# Fitting a nanobody to the strands of a UPF0225 protein

The target is the UPF0225 protein SAMN02949497_2077 from Methylococcaceae, or possibly one domain of it: MDIFAPCVCGSGQLYGQCCGPLLSRQFPAPTPEALMRSRYTAFQLRDADYVRDTWDPAHCPAKLDFEGDARVWSKLDILATLGGGEDDQRGVVEFKAQFELGEDTYMIHEVSRFHRLEGRWVYLDGTIAYHGKIAHQGKTLANAPCPCGSGKKYKKCCG

The starting binder is a nanobody: EVQLVESGGGVVQPGGSLRLSCAASGFTLDDYLMYWYRQAAGIERELIARIANNGDLLYVDSVKGRFTISRDNSENTMYLQMNSLRAEDTGLYYCAKVNTKKDDDDDWFIWGQGTLVTVSS

Co-folded model of the target and the binder:
């Protein structure tokens, strides 16, 4: 990744001034928002080790790799944060992330929990508020199948 | 101790309106992200609206234009005004506060007990 390119996390900073130092383990993420941005970048770059290393071990999936994963992550919007300051032990990040799969665009809207583990921020888990196919300008396709695999229509499953 | 108490649920015909209340105690409401969720029979809870600590509002698409979240900080109470109600809005409605304190519990949110909304003809 070019350190002078805009960071793919959408922060408006250069990669070398945003997620790059975190993915290279030069610095731990200073906040849950910074960690969320770095994890999104790791998903886009298919860096499974970083995603695993920043996940609470008790909650991390046993199998975490990108084999057979055809998703191409395309956008991250941080919508809200709470907690996660220097004196906090927990923080929350609410975000929307988009990915392309084939010719379709999908979106995840998640409220994610973060906590300190031995002084560093790690991802704990998230409540999925919305997961499914979207149309132009981020609007949902109300009758589209939900990509979560529930078998329910998008508007009935994750909306 | 933190508590959330929902009220205002009831039975209403399609096209009708209800106003739900979430009375909070043990914390200051506008310091937190506050959510409304609903749960229909046989389905997991789903987010429907959020008011952020700075007042920013979010609605899921299925309720946009019909539901309005608000709060009254002097009463430490959050509200959900529900208009143009539909049968698919039937469910148990919960308010929720995000749990930002570390403890030994797995609590993701602090929930009220919920208030039932039934939309039927």
């Amino acid at each position: 990744m070019d350190i002078f390119a805009p960071c793919v996390c959408g922060s408006g900073q250069l990669y070398g001034q945003c997620c790059g130092p975190l993915l290279s383990r030069q610095f731990p993420a200073p906040t849950p928002e910074a960690l969320m941005r770095s994890r999104y970048t790791a998903f886009q770059l298919r860096d499974a080790d970083y995603v695993r290393d920043t996940w609470d071990p008790a909650h991390c999936p046993a199998k975490l790799d990108f084999e057979g994963d055809a998703r191409v992550w395309s956008k991250l919007d941080i919508l809200a944060t709470l907690g996660g300051g220097e004196d906090d032990q927990r923080g929350v990040v609410e975000f929307k992330a988009q990915f392309e799969l084939g010719e379709d665009t999908y979106m995840i809207h998640e409220v994610s929990r973060f906590h300190r583990l031995e002084g560093r921020w790690v991802y704990l888990d998230g409540t999925i508020a919305y997961h499914g196919k979207i149309a132009h300008q981020g609007k949902t396709l109300a009758n589209a199948p939900c990509p979560c695999g529930s078998g329910k229509k998008y508007k009935k499953c994750c909306g | 101790e933190v508590q959330l108490v929902e009220s205002g649920g009831g039975v209403v015909q399609p096209g009708g309106s209800l106003r739900l209340s979430c009375a909070a105690s043990g914390f200051t409401l506008d310091d937190y992200l506050m959510y409304w969720y609903r749960q229909a029979a046989g389905i997991e809870r789903e987010l429907i609206a959020r008011i952020a600590n700075n007042g920013d509002l979010l609605y899921v698409d299925s309720v946009k234009g019909r539901f309005t979240i608000s709060r009254d900080n002097s009463e430490n109470t959050m509200y959900l005004q529900m208009n143009s109600l539909r049968a698919e809005d039937t469910g148990l409605y919960y308010c929720a506060k995000v749990n930002t304190k570390k403890d030994d519990d797995d609590d993701w949110f602090i929930w009220g007990q919920g208030t039932l909304v039934t939309v039927s003809s």

The site lies mostly on the target's β-strands, where hydrophobic L82, V92 and V111 mix with acidic E94 and basic R90 and R113. It also takes in a target loop running from P145 to K152. The nanobody meets this surface with its variable loops, CDR1 to CDR3, and part of its framework. Numbering is sequential along each chain and follows no antibody scheme.

All structures here are computed, and every effect on binding is a judgment drawn from a model's assessment of the interface, with nothing measured. Each candidate is made from, and compared with, the best design so far, called the baseline.

## CDR2 and the target's E94

What does R50K do to the salt bridge between the binder's R50, in CDR2, and target E94? This candidate is predicted to bind far more weakly, and the model cannot place it reliably. Lysine keeps the positive charge, so the bridge probably also depends on arginine's reach and its flat guanidinium group, which can engage both oxygens of a carboxylate.

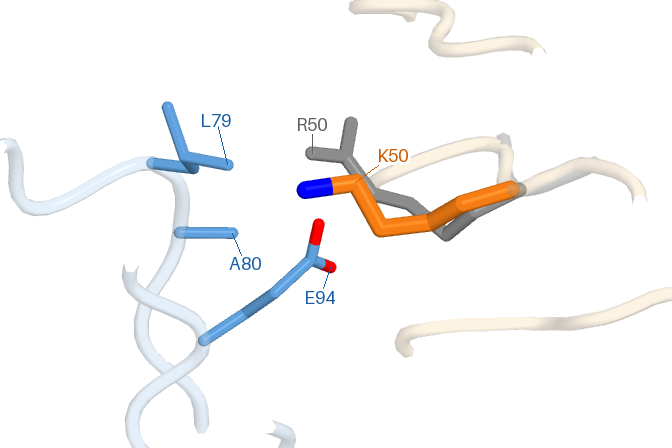
R50K beside target L79, A80 and E94, with the old side chain in gray, the new one in orange and target residues in blue. In every panel, a dashed line is a polar contact in that particular model; the text counts only contacts that most of the models share.

How does R50H fare opposite the same glutamate? It is computed to be strongly unfavorable, again with an uncertain pose. Histidine is shorter than arginine and mostly uncharged at neutral pH, which likely makes it a poor partner for target E94.

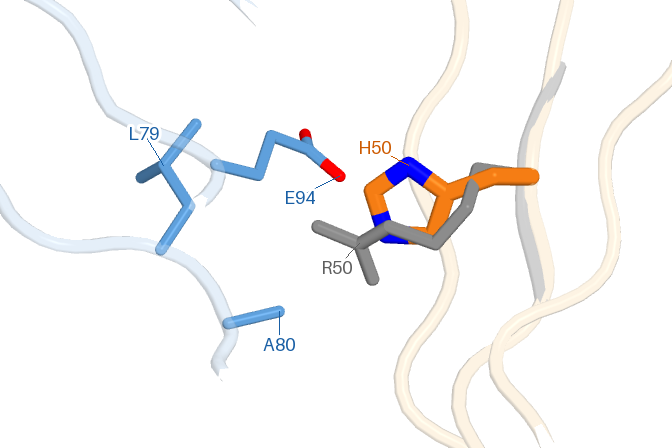
R50H with target L79, A80 and E94.

## CDR3 and the target's R90

What follows from D107R, a charge reversal at a CDR3 aspartate that only grazes target R90? The result is expected to be a weaker binder. No dependable pose emerges, but an arginine placed near the target's own arginine could plausibly be repelled.

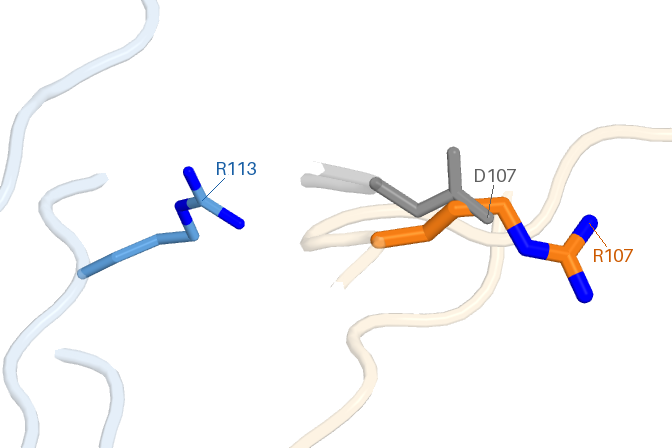
D107R shown with target R113.

And the opposite reversal, K101D, where the binder's lysine has a backbone hydrogen bond with target R90? This mutation is predicted to boost binding, and it enters the baseline.

D101 itself has no steady partner, and the pose shifts. The binder's K102 takes over the backbone bond to R90 and its N53 settles against target L82. Meanwhile, binder Y32 and T100 lose their packing on L82, and binder L33 leaves target A80. A more negative CDR3 may suit this basic patch, though the contacts alone do not explain the gain.

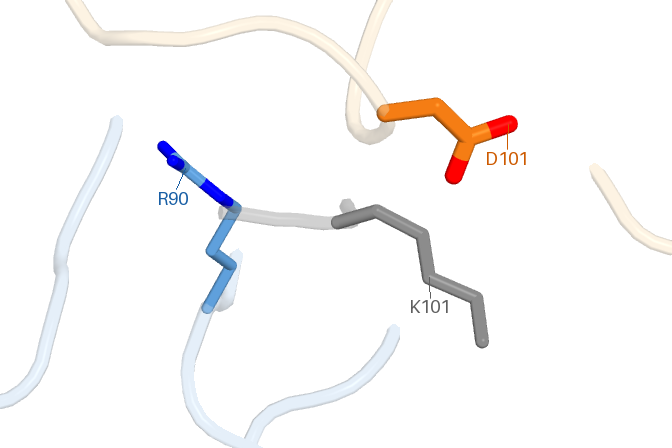
K101D shown with target R90.

## The CDRs across the strand surface

What happens with L33H/K102R, given that L33 in CDR1 rests on target L82 and K102 has the backbone bond to target R90? The pair is predicted to diminish binding sharply, leaving no trustworthy pose. A polar histidine may sit badly against leucine, but the effects of the two mutations cannot be separated.

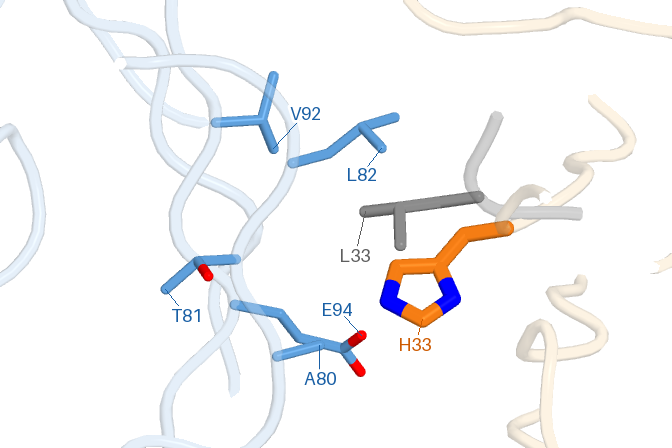
L33H among target A80, T81, L82, V92 and E94.

How does the interface respond to W108D/F109T? In CDR3, W108 spreads over target V111, S112, R113, D125, G126 and T127, while F109 leans on T127. This candidate is expected to be a much weaker binder, and its placement is unresolved. Trading both aromatic rings for small polar groups probably strips away packing, although neither mutation can be blamed individually.

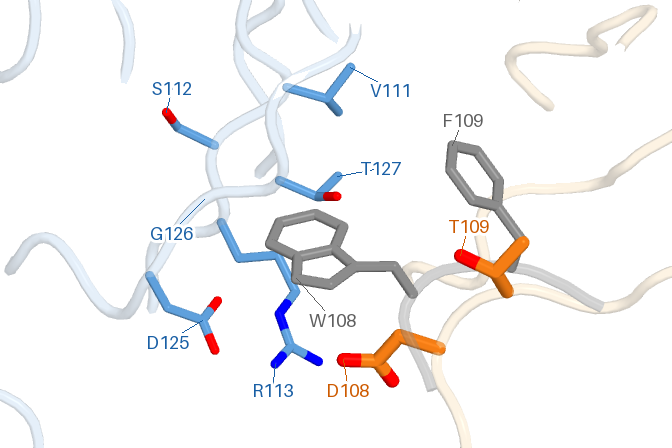
W108D/F109T with target V111 to R113 and D125 to T127.

What about L33I, which swaps the leucine touching target L82 for its isomer? Conservative as it looks, the mutation is computed to be highly unfavorable, and there is no reliable complex to inspect. Isoleucine is similarly hydrophobic but branches closer to the backbone, so this position appears sensitive to shape.

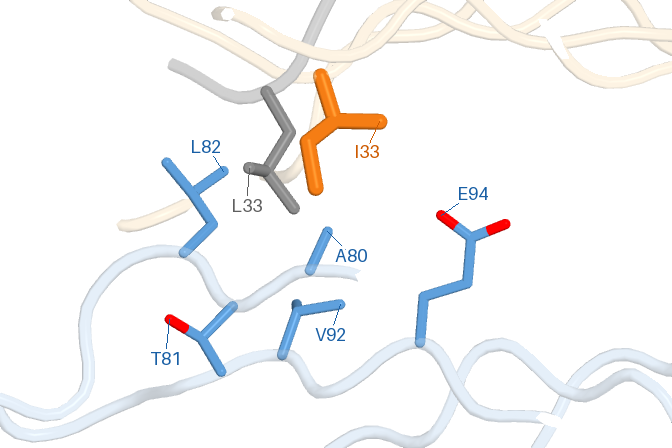
L33I among target A80, T81, L82, V92 and E94.

What comes of Y35R/R50H, which changes two partners of target E94? The binder's Y35 hydrogen-bonds to that glutamate and lies against target V111, while R50 supplies the salt bridge. The candidate is predicted to bind far more weakly, with no settled pose. R50H was already damaging in the starting design, and an arginine at position 35 apparently cannot make up for it.

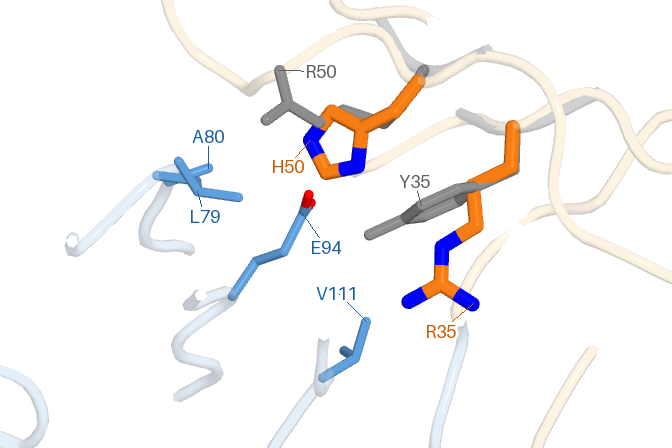
Y35R/R50H with target L79, A80, E94 and V111.

Where does W108Y lead, with a smaller ring replacing the tryptophan that covers target V111 to R113 and D125 to T127? Predicted binding is about the same, so the baseline keeps W108. In a shifted pose, tyrosine retains target R113 and D125 to T127 but gives up V111 and S112. Binder N99 gains a backbone hydrogen bond with R113 as K102 loses its own with target R90. The full tryptophan footprint seems dispensable.

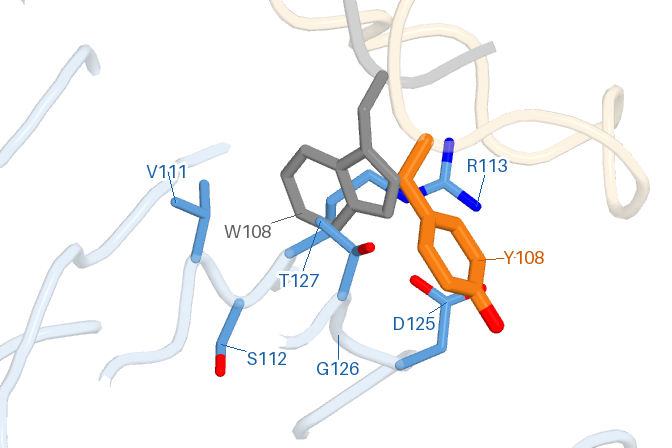
W108Y with target V111 to R113 and D125 to T127.

What is the effect of R50V, which puts a small hydrophobic residue in place of the arginine paired with target E94? It is predicted to diminish binding greatly, and the model finds no convincing arrangement. Valine has neither the length nor the charge for a salt bridge, likely leaving the glutamate poorly compensated.

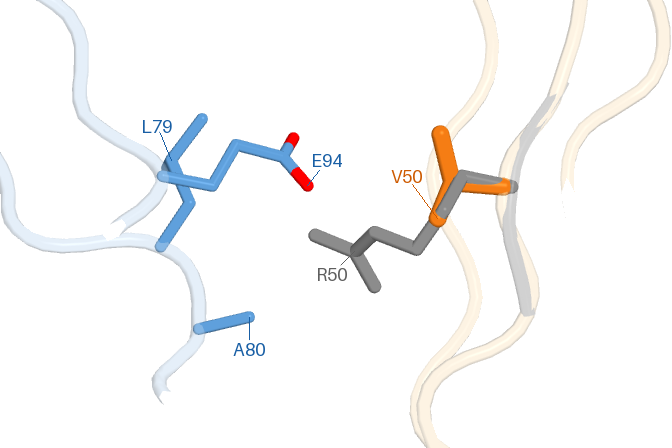
R50V with target L79, A80 and E94.

## The salt bridges

How does D103Y play out, given that this CDR3 aspartate forms a salt bridge with target R90? It is computed to be roughly neutral and is not kept. The pose shifts and Y103 lies against target H115. Binder L33 regains target A80 and binder T100 regains target L82, which N53 releases. The new packing may offset the lost bridge, or that bridge may contribute little.

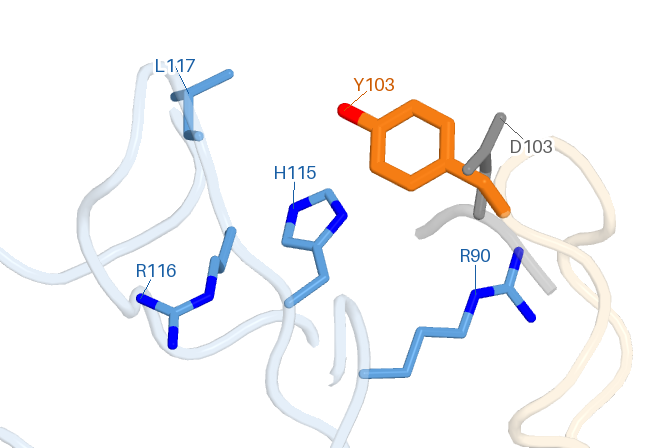
D103Y with target R90, H115, R116 and L117.

What about R50Y/D104Q, which replaces both the arginine bridging to target E94 and a CDR3 aspartate that skims target R90 and R113? A far weaker binder is expected, and its pose is uncertain. D104Q is never tested alone, but the other mutations at position 50 make the lost arginine the likelier cause.

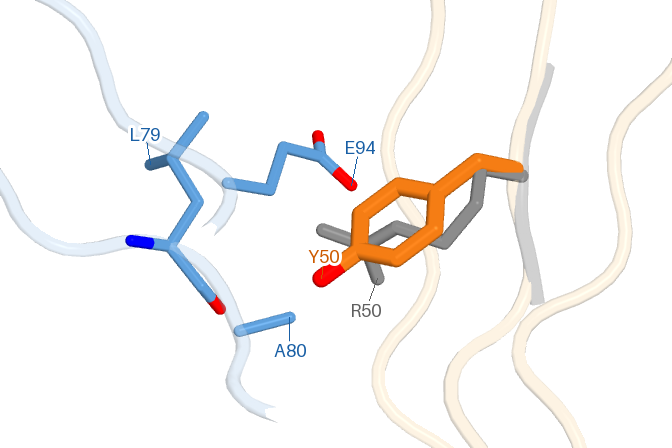
R50Y with target L79, A80 and E94.

## Along CDR3

What does T100I do at a position where threonine only brushes target L82, R90 and V92? The candidate is predicted to bind more tightly and becomes the baseline. I100 nestles against target L82, R90, G91 and V92, and binder Y35 adds packing against target E94. A larger, nonpolar side chain probably fills space over the hydrophobic patch that threonine leaves open.

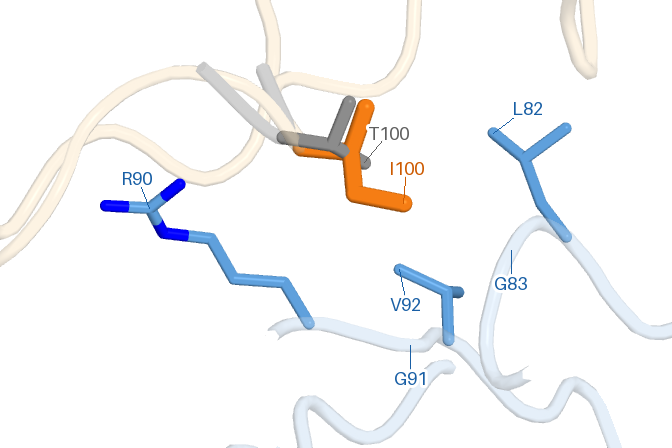
T100I with target L82, G83, R90, G91 and V92.

How does D103E/W108V fare, lengthening the acid that bridges to target R90 and shrinking the residue that spans target V111 to R113 and D125 to T127? The pair is computed to be favorable, and both mutations join the baseline.

E103 now hardly reaches R90, and V108 keeps only R113, G126 and T127. In the binder's framework, however, D61 comes to rest on target P145 and G151 and hydrogen-bonds to the backbone of target C146. Less bulk at 108 might let the framework approach that loop, but neither mutation can take the credit alone.

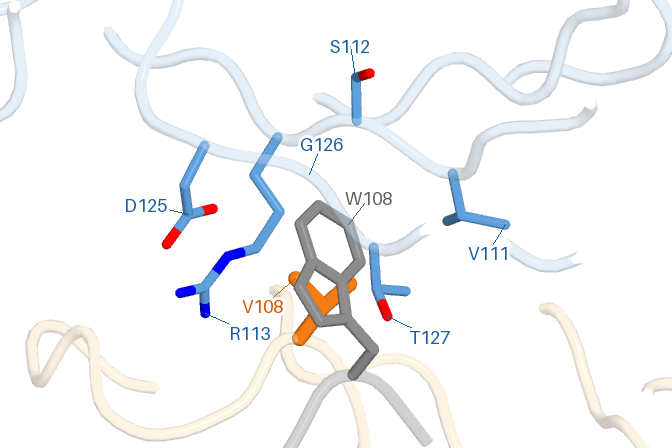
W108V with target V111 to R113 and D125 to T127.

What changes with D105T, at a CDR3 aspartate in glancing contact with target R113? Binding is predicted to stay much as it is, and the baseline stands. T105 makes a backbone hydrogen bond with R113, a gain that may be too small to matter or may be offset by the lost negative charge.

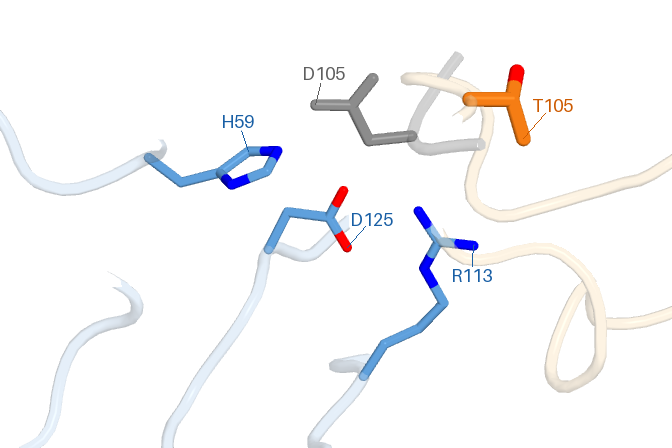
D105T with target H59, R113 and D125.

## The whole interface

The best design carries T100I/K101D/D103E/W108V and is predicted to bind far more tightly than the start, with a confidently modelled interface: EVQLVESGGGVVQPGGSLRLSCAASGFTLDDYLMYWYRQAAGIERELIARIANNGDLLYVDSVKGRFTISRDNSENTMYLQMNSLRAEDTGLYYCAKVNIDKEDDDDVFIWGQGTLVTVSS

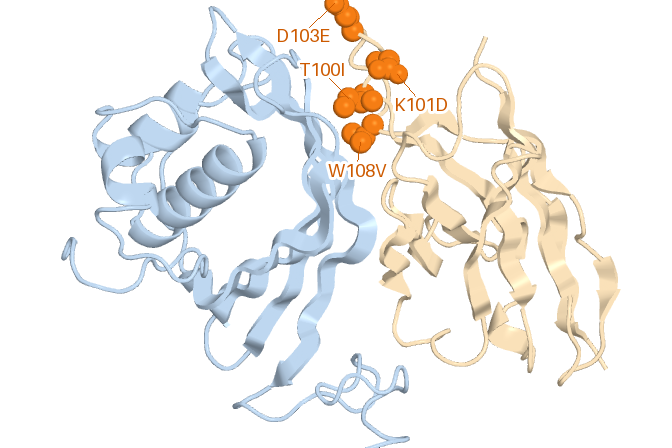
The final complex, with the target in pale blue, the binder in pale orange and side chains that differ from the start as orange spheres.

The predictions favor a binder that meets target E94 with arginine at position 50, accompanied by the hydrogen bond from Y35. Over target L82 and V92 they favor hydrophobic side chains of particular shapes: leucine at 33 and isoleucine at 100, alongside V98. Near the target's R90, aspartate is preferred to lysine at binder position 101, while the salt bridge from position 103 appears optional.

With F109 in place against target V111 and T127, binder position 108 accepts tryptophan, tyrosine or, together with E103, valine. In the best design, framework residues D61 and K64 extend the interface to the target loop around G151.

The changes to avoid, according to these predictions, are replacing R50 even with lysine, altering L33 even to isoleucine, putting arginine at 107, and making 108 and 109 small and polar together.